The starting design is a 126-residue nanobody against the Actinomycetes protein annotated as ribosomal protein S27AE, possibly a single domain of it. All structures and outcomes here are a computer model's predictions, and none was measured at the bench.

Target: MSLLLARTNAEAHLYMELQPCGTCGATEFHPRSSVVMAEGDLASRYHGACPNCGTEREYTFRIPEDIIFPEADRVRFGADEPSELLDPGDWLWVADLYTRHTPADPGGLPDADRARFGRDLATAVAAIEEVLKFVPAGADQVPPEAFFSERGREVYATEPGRFRAARLKAVEYAYRELAEGFLG

Starting design: QVQLQESGGGLVQAGGSLRLSCAASGSIGRIDWMGWYRQAPGKEREFVAGIFIGGTTYYADSVKGRFTISRDNAKNTVYLQMNSLKPEDTAVYYCAVVVAIRYGDDENNVDYYRYWGQGTQVTVSS

Residues are numbered sequentially along each chain, without an antibody numbering scheme. The binder's W33, F47, F52, Y58 and Y112 lie against the target's strands, around S33 to M37 and L42, while its Y37 and R114 meet target D41. The long CDR3 also reaches target N9, H13 and R32, and runs along the target loop from I63 to P70.

The first variant is N109R, at a CDR3 asparagine that hydrogen bonds to target N9. It is predicted to be harmless. The pose shifts, and the arginine bonds to target H13 instead. Other CDR3 bonds are both lost and made, so the exchanges may cancel out. The starting design stays.

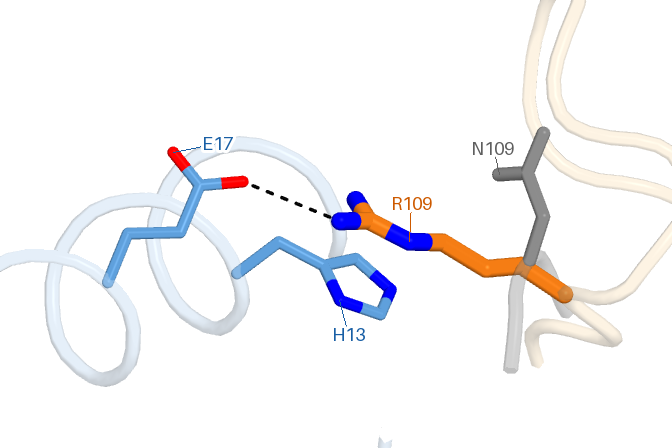
N109R near target H13 and E17, with the old binder laid onto the new pose, the old side chain in gray, the new one in orange and target residues in blue. Only one of the repeated predictions is pictured each time, with dashes for its possible hydrogen bonds; the text goes by what most predictions agree on, which may be fewer bonds.

V98T/Y112L changes a CDR3 valine that packs on target I63 and a tyrosine that lies along target S33 to V35, bonding to the S33 backbone. The pair scores below the starting design and is dropped. T98 only grazes target V35 and L42, and L112 touches V35 and S44 without the hydrogen bond. A polar threonine may suit this greasy spot poorly, though either mutation could be responsible.

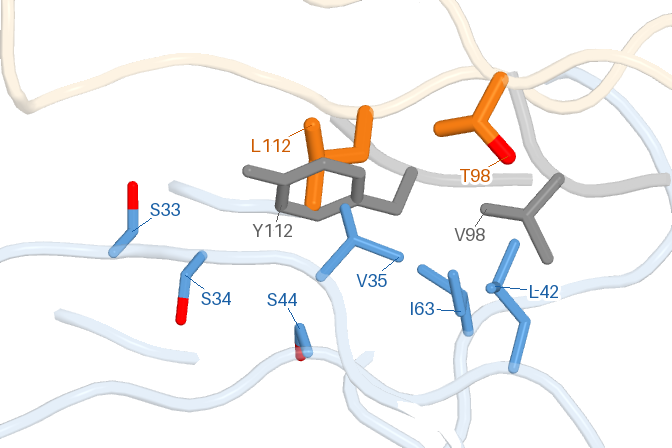
V98T/Y112L with target S33, S34, V35, L42, S44 and I63.

Y103V replaces a CDR3 tyrosine resting on target P70. The prediction is essentially unchanged, and the mutation is not kept. The valine makes no lasting contact, which suggests that the ring on P70 adds little.

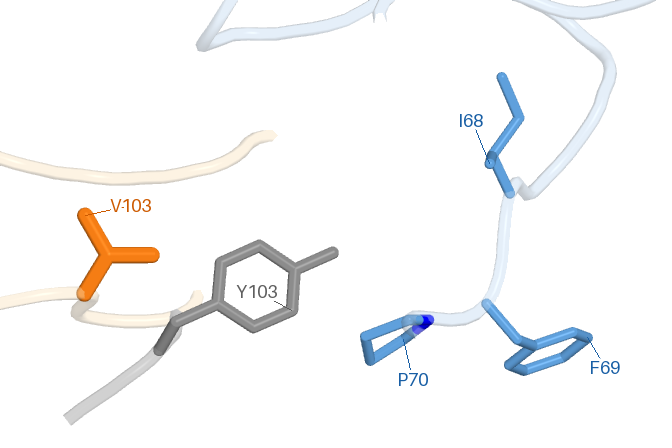
Y103V beside target I68, F69 and P70.

N109F puts an aromatic ring in place of the asparagine bonded to target N9. This is predicted to be neutral and is set aside. The phenylalanine finds no steady partner, while binder R114 and W116 gain bonds to the target backbone. The asparagine's bond appears dispensable in this design.

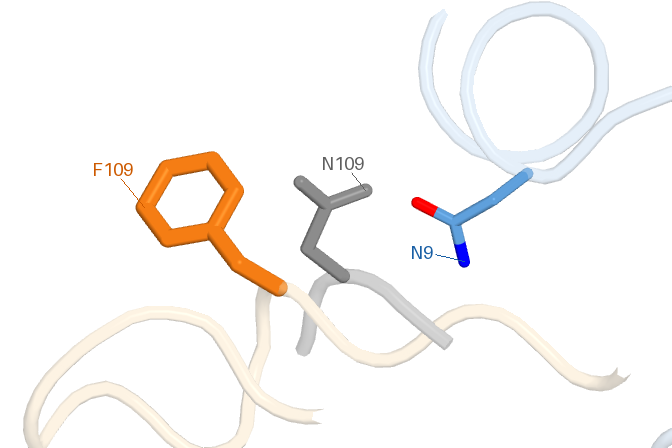
N109F near target N9.

E107D/R114G alters two charged CDR3 residues: E107 forms a salt bridge with target R32, and R114 forms one with target D41. The result is a predicted loss, so neither is kept. Both bridges vanish, along with the bond from binder Y37 to D41, although G114 retains a backbone bond to target P64. Leaving D41 without its partners is a plausible cost, but the two mutations cannot be separated here.

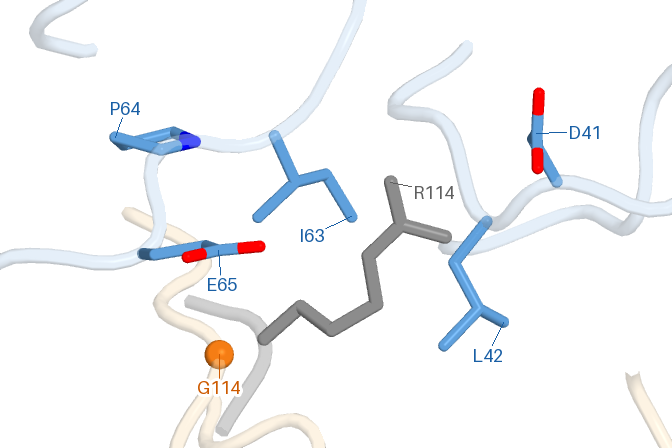
R114G with target D41, L42, I63, P64 and E65.

I101W enlarges a CDR3 residue that has no regular contact with the target. The variant scores level with the starting design, which stays. The tryptophan reaches target F69, but added packing at this edge seems to bring little.

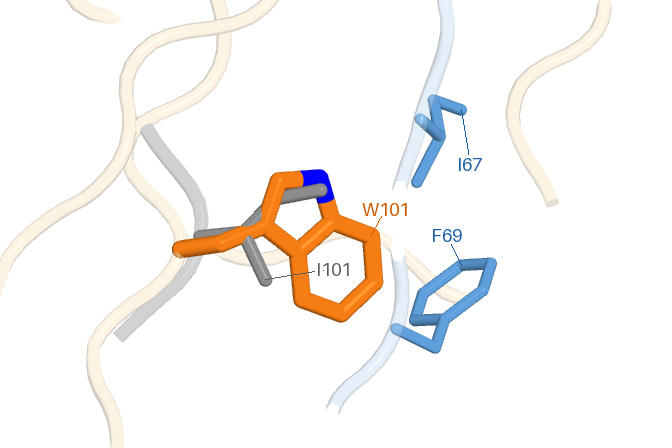
I101W beside target I67 and F69.

F52L/V98T changes the CDR2 phenylalanine that covers target V35, V36 and M37, together with the valine on target I63. The predicted loss is large, and the pair is rejected. L52 merely brushes V35, T98 packs on target L42, and binder Y37 loses its bond to target D41. V98T also appeared in a milder loss, so the missing ring is the likely source of the extra damage: leucine is hydrophobic but lacks a broad, flat face.

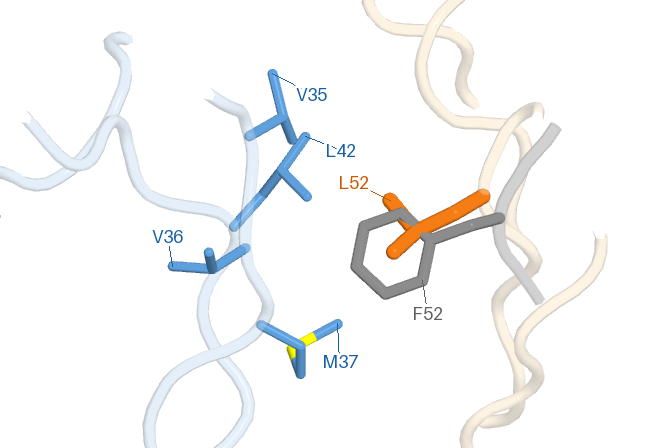
F52L with target V35, V36, M37 and L42.

Y112D swaps the tyrosine along target S33 to V35 for a small acid. It is predicted to be harmless, though it is not carried forward. The aspartate keeps only a contact with V35, and the contacts do not explain why so much can go at no apparent cost. This tolerance points toward V98T as the trouble in V98T/Y112L, without proving it.

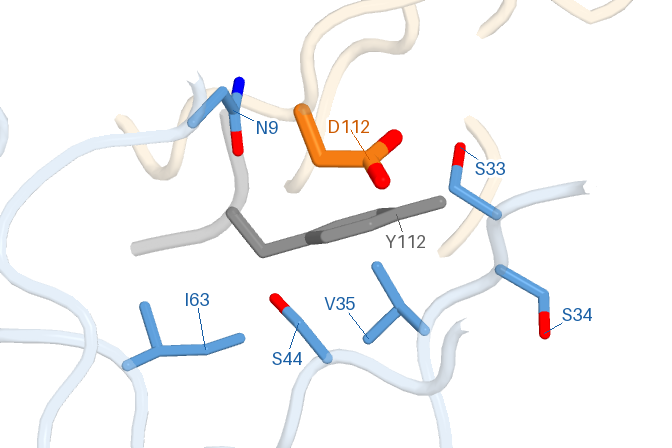
Y112D with target N9, S33 to V35, S44 and I63.

Y113K/R114S replaces a tyrosine packed on target P64, D66 and I67, and the arginine paired with target D41. It is expected to hurt, and the starting design remains. The lysine lies along target E65 to I67 and both new side chains bond to the loop's backbone, but D41 loses the salt bridge and its bond from binder Y37. Both variants that remove R114 share this pattern, suggesting that backbone bonds are a poor substitute for the charge pair.

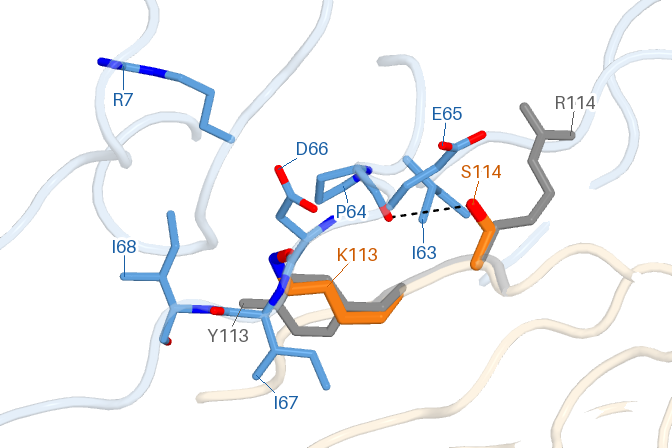
Y113K/R114S with target R7 and the loop from I63 to I68.

E107G/D111N removes two CDR3 acids, one bridged to target R32 and the other packed on target N9 and bonded to its backbone. The pair scores above the starting design and becomes the best design so far. G107 has no stable contact, while N111 keeps the backbone bond. Binder N109 loses its bond to N9, but V110, R114 and W116 gain bonds to target N9, I63 and E65, respectively. Less negative charge may suit this acid-rich target, or glycine may let the loop settle, and neither mutation can take the credit alone. The R32 bridge evidently is not essential.

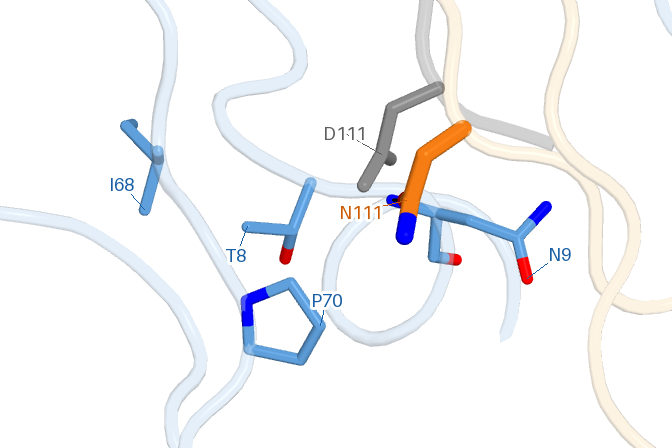
D111N with target T8, N9, I68 and P70.

On that background, Y58N/N108D changes a CDR2 tyrosine on target M37 and a CDR3 asparagine with a backbone hydrogen bond to target H13. This is predicted to be harmful and is discarded. N58 still touches M37, but binder W33 no longer does, and D108 makes only glancing contact with target N9. Thinner aromatic cover over the methionine or the added acid could each account for the loss.

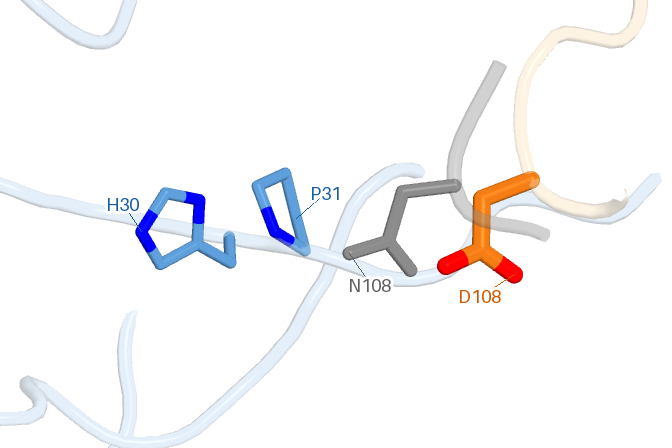
N108D near target H30 and P31.

F52P substitutes proline for the ring over target V35 to M37. It scores far below the best design so far and is dropped. The model cannot place this binder with confidence, so there are no new contacts to read. Proline removes the ring and may also distort CDR2. Together with F52L/V98T, this suggests that the interface depends heavily on F52.

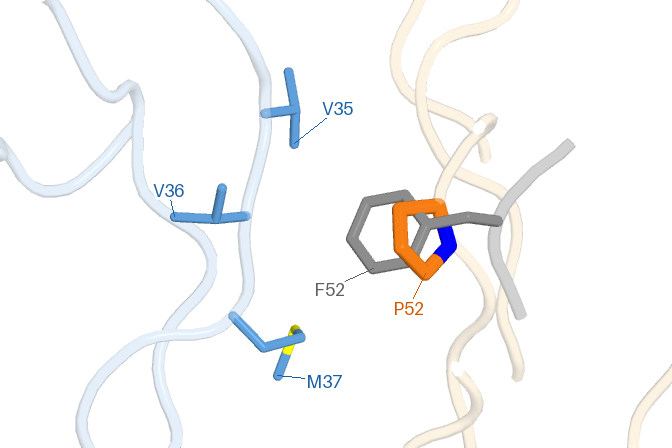
F52P with target V35, V36 and M37.

Y113I replaces a tyrosine that now packs on target I67 and F69. No real change is predicted, and the tyrosine stays. Isoleucine holds on to I67, so a smaller hydrophobic side chain seems sufficient here.

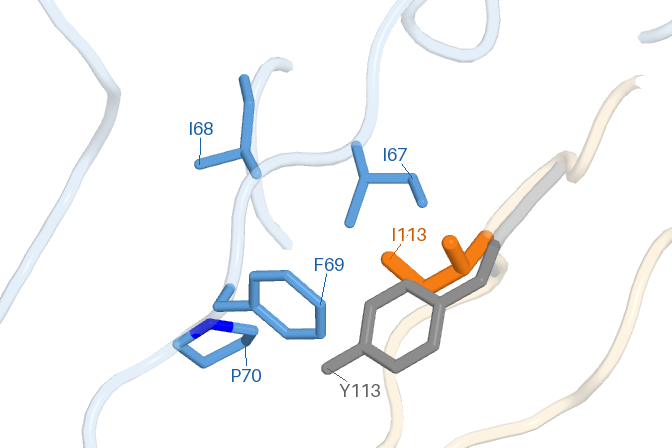
Y113I beside target I67, I68, F69 and P70.

V98L lengthens a valine that, in the best design so far, packs on target V35. It is a predicted gain and is carried forward. The leucine touches target V35, L42 and I63 together. Its extra reach probably fills a hydrophobic hollow that the shorter valine and threonine cannot span.

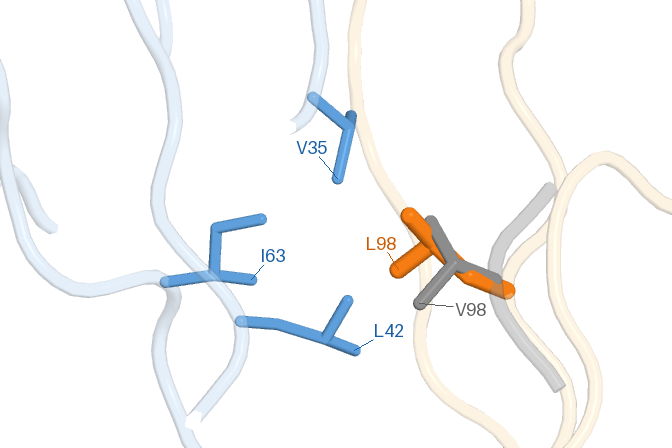
V98L among target V35, L42 and I63.

I53Y changes the CDR2 residue next to F52, an isoleucine with no consistent target contact. The mutation is expected to help and joins the best design so far. The tyrosine makes no steady contact either, so the interface offers no explanation. An indirect effect on the shape of CDR2 is possible.

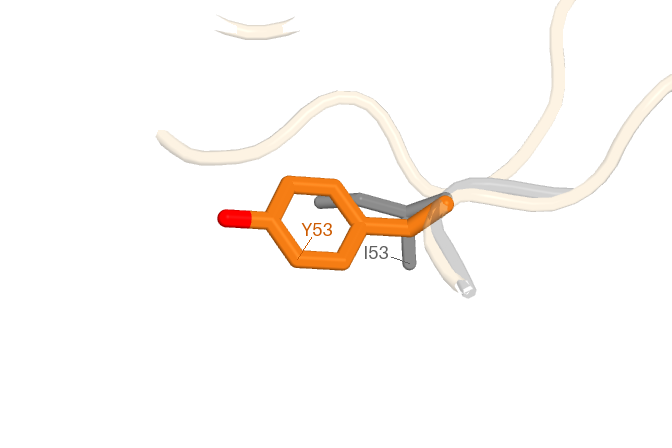
I53Y, with no target residue close enough to be drawn.

N109D turns an asparagine, by now bonded to target N9 again, into an acid. It scores below the best design so far and is not kept. The aspartate loses the bond and only skims target N9 and H13. Since arginine and phenylalanine were tolerated here, albeit in the starting design, the negative charge is a likelier cause than the missing bond.

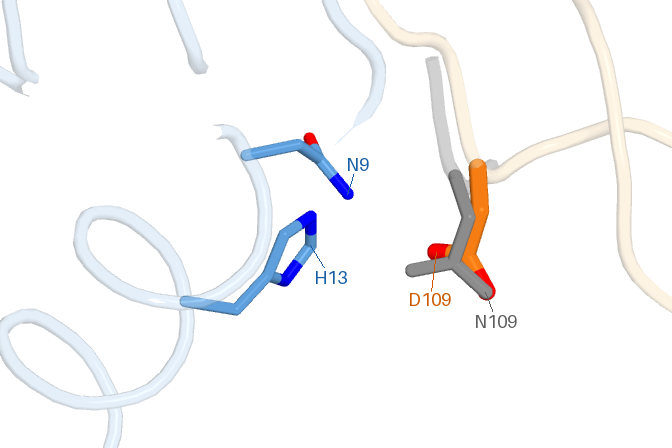
N109D near target N9 and H13.

The best design overall carries I53Y/V98L/E107G/D111N. It scores far above the starting design, and its interface is predicted with confidence.

Final design: QVQLQESGGGLVQAGGSLRLSCAASGSIGRIDWMGWYRQAPGKEREFVAGIFYGGTTYYADSVKGRFTISRDNAKNTVYLQMNSLKPEDTAVYYCAVLVAIRYGDDGNNVNYYRYWGQGTQVTVSS

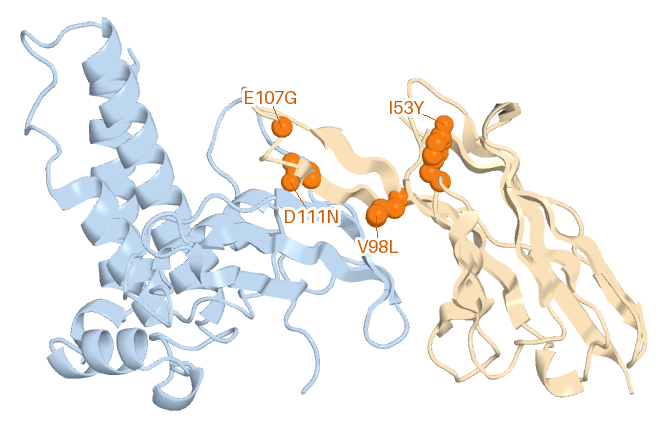
The whole final complex, with the target in pale blue, the binder in pale orange and the side chains that differ from the start as orange spheres.

Against this target, the predictions favor a hydrophobic core on the exposed strands. That means an aromatic ring at binder position 52 over target V35 to M37, flanked by W33, F47 and Y58 on M37, and a leucine at 98 reaching target V35, L42 and I63. Beside this core, they favor keeping binder R114 and Y37 on target D41, although R114 was only ever changed in pairs. Tyrosine at 53 is preferred to isoleucine for reasons that remain unclear.

Binder positions 101, 103, 112 and 113 each tolerate a single substitution, and extra contacts alone do not guarantee a predicted gain. In the CDR3 stretch from 107 to 111, near target N9 and H13, the predictions lean toward uncharged residues over acids. They argue against shrinking F52, putting a short polar side chain at 98, leaving target D41 unpaired, or adding negative charge at 109.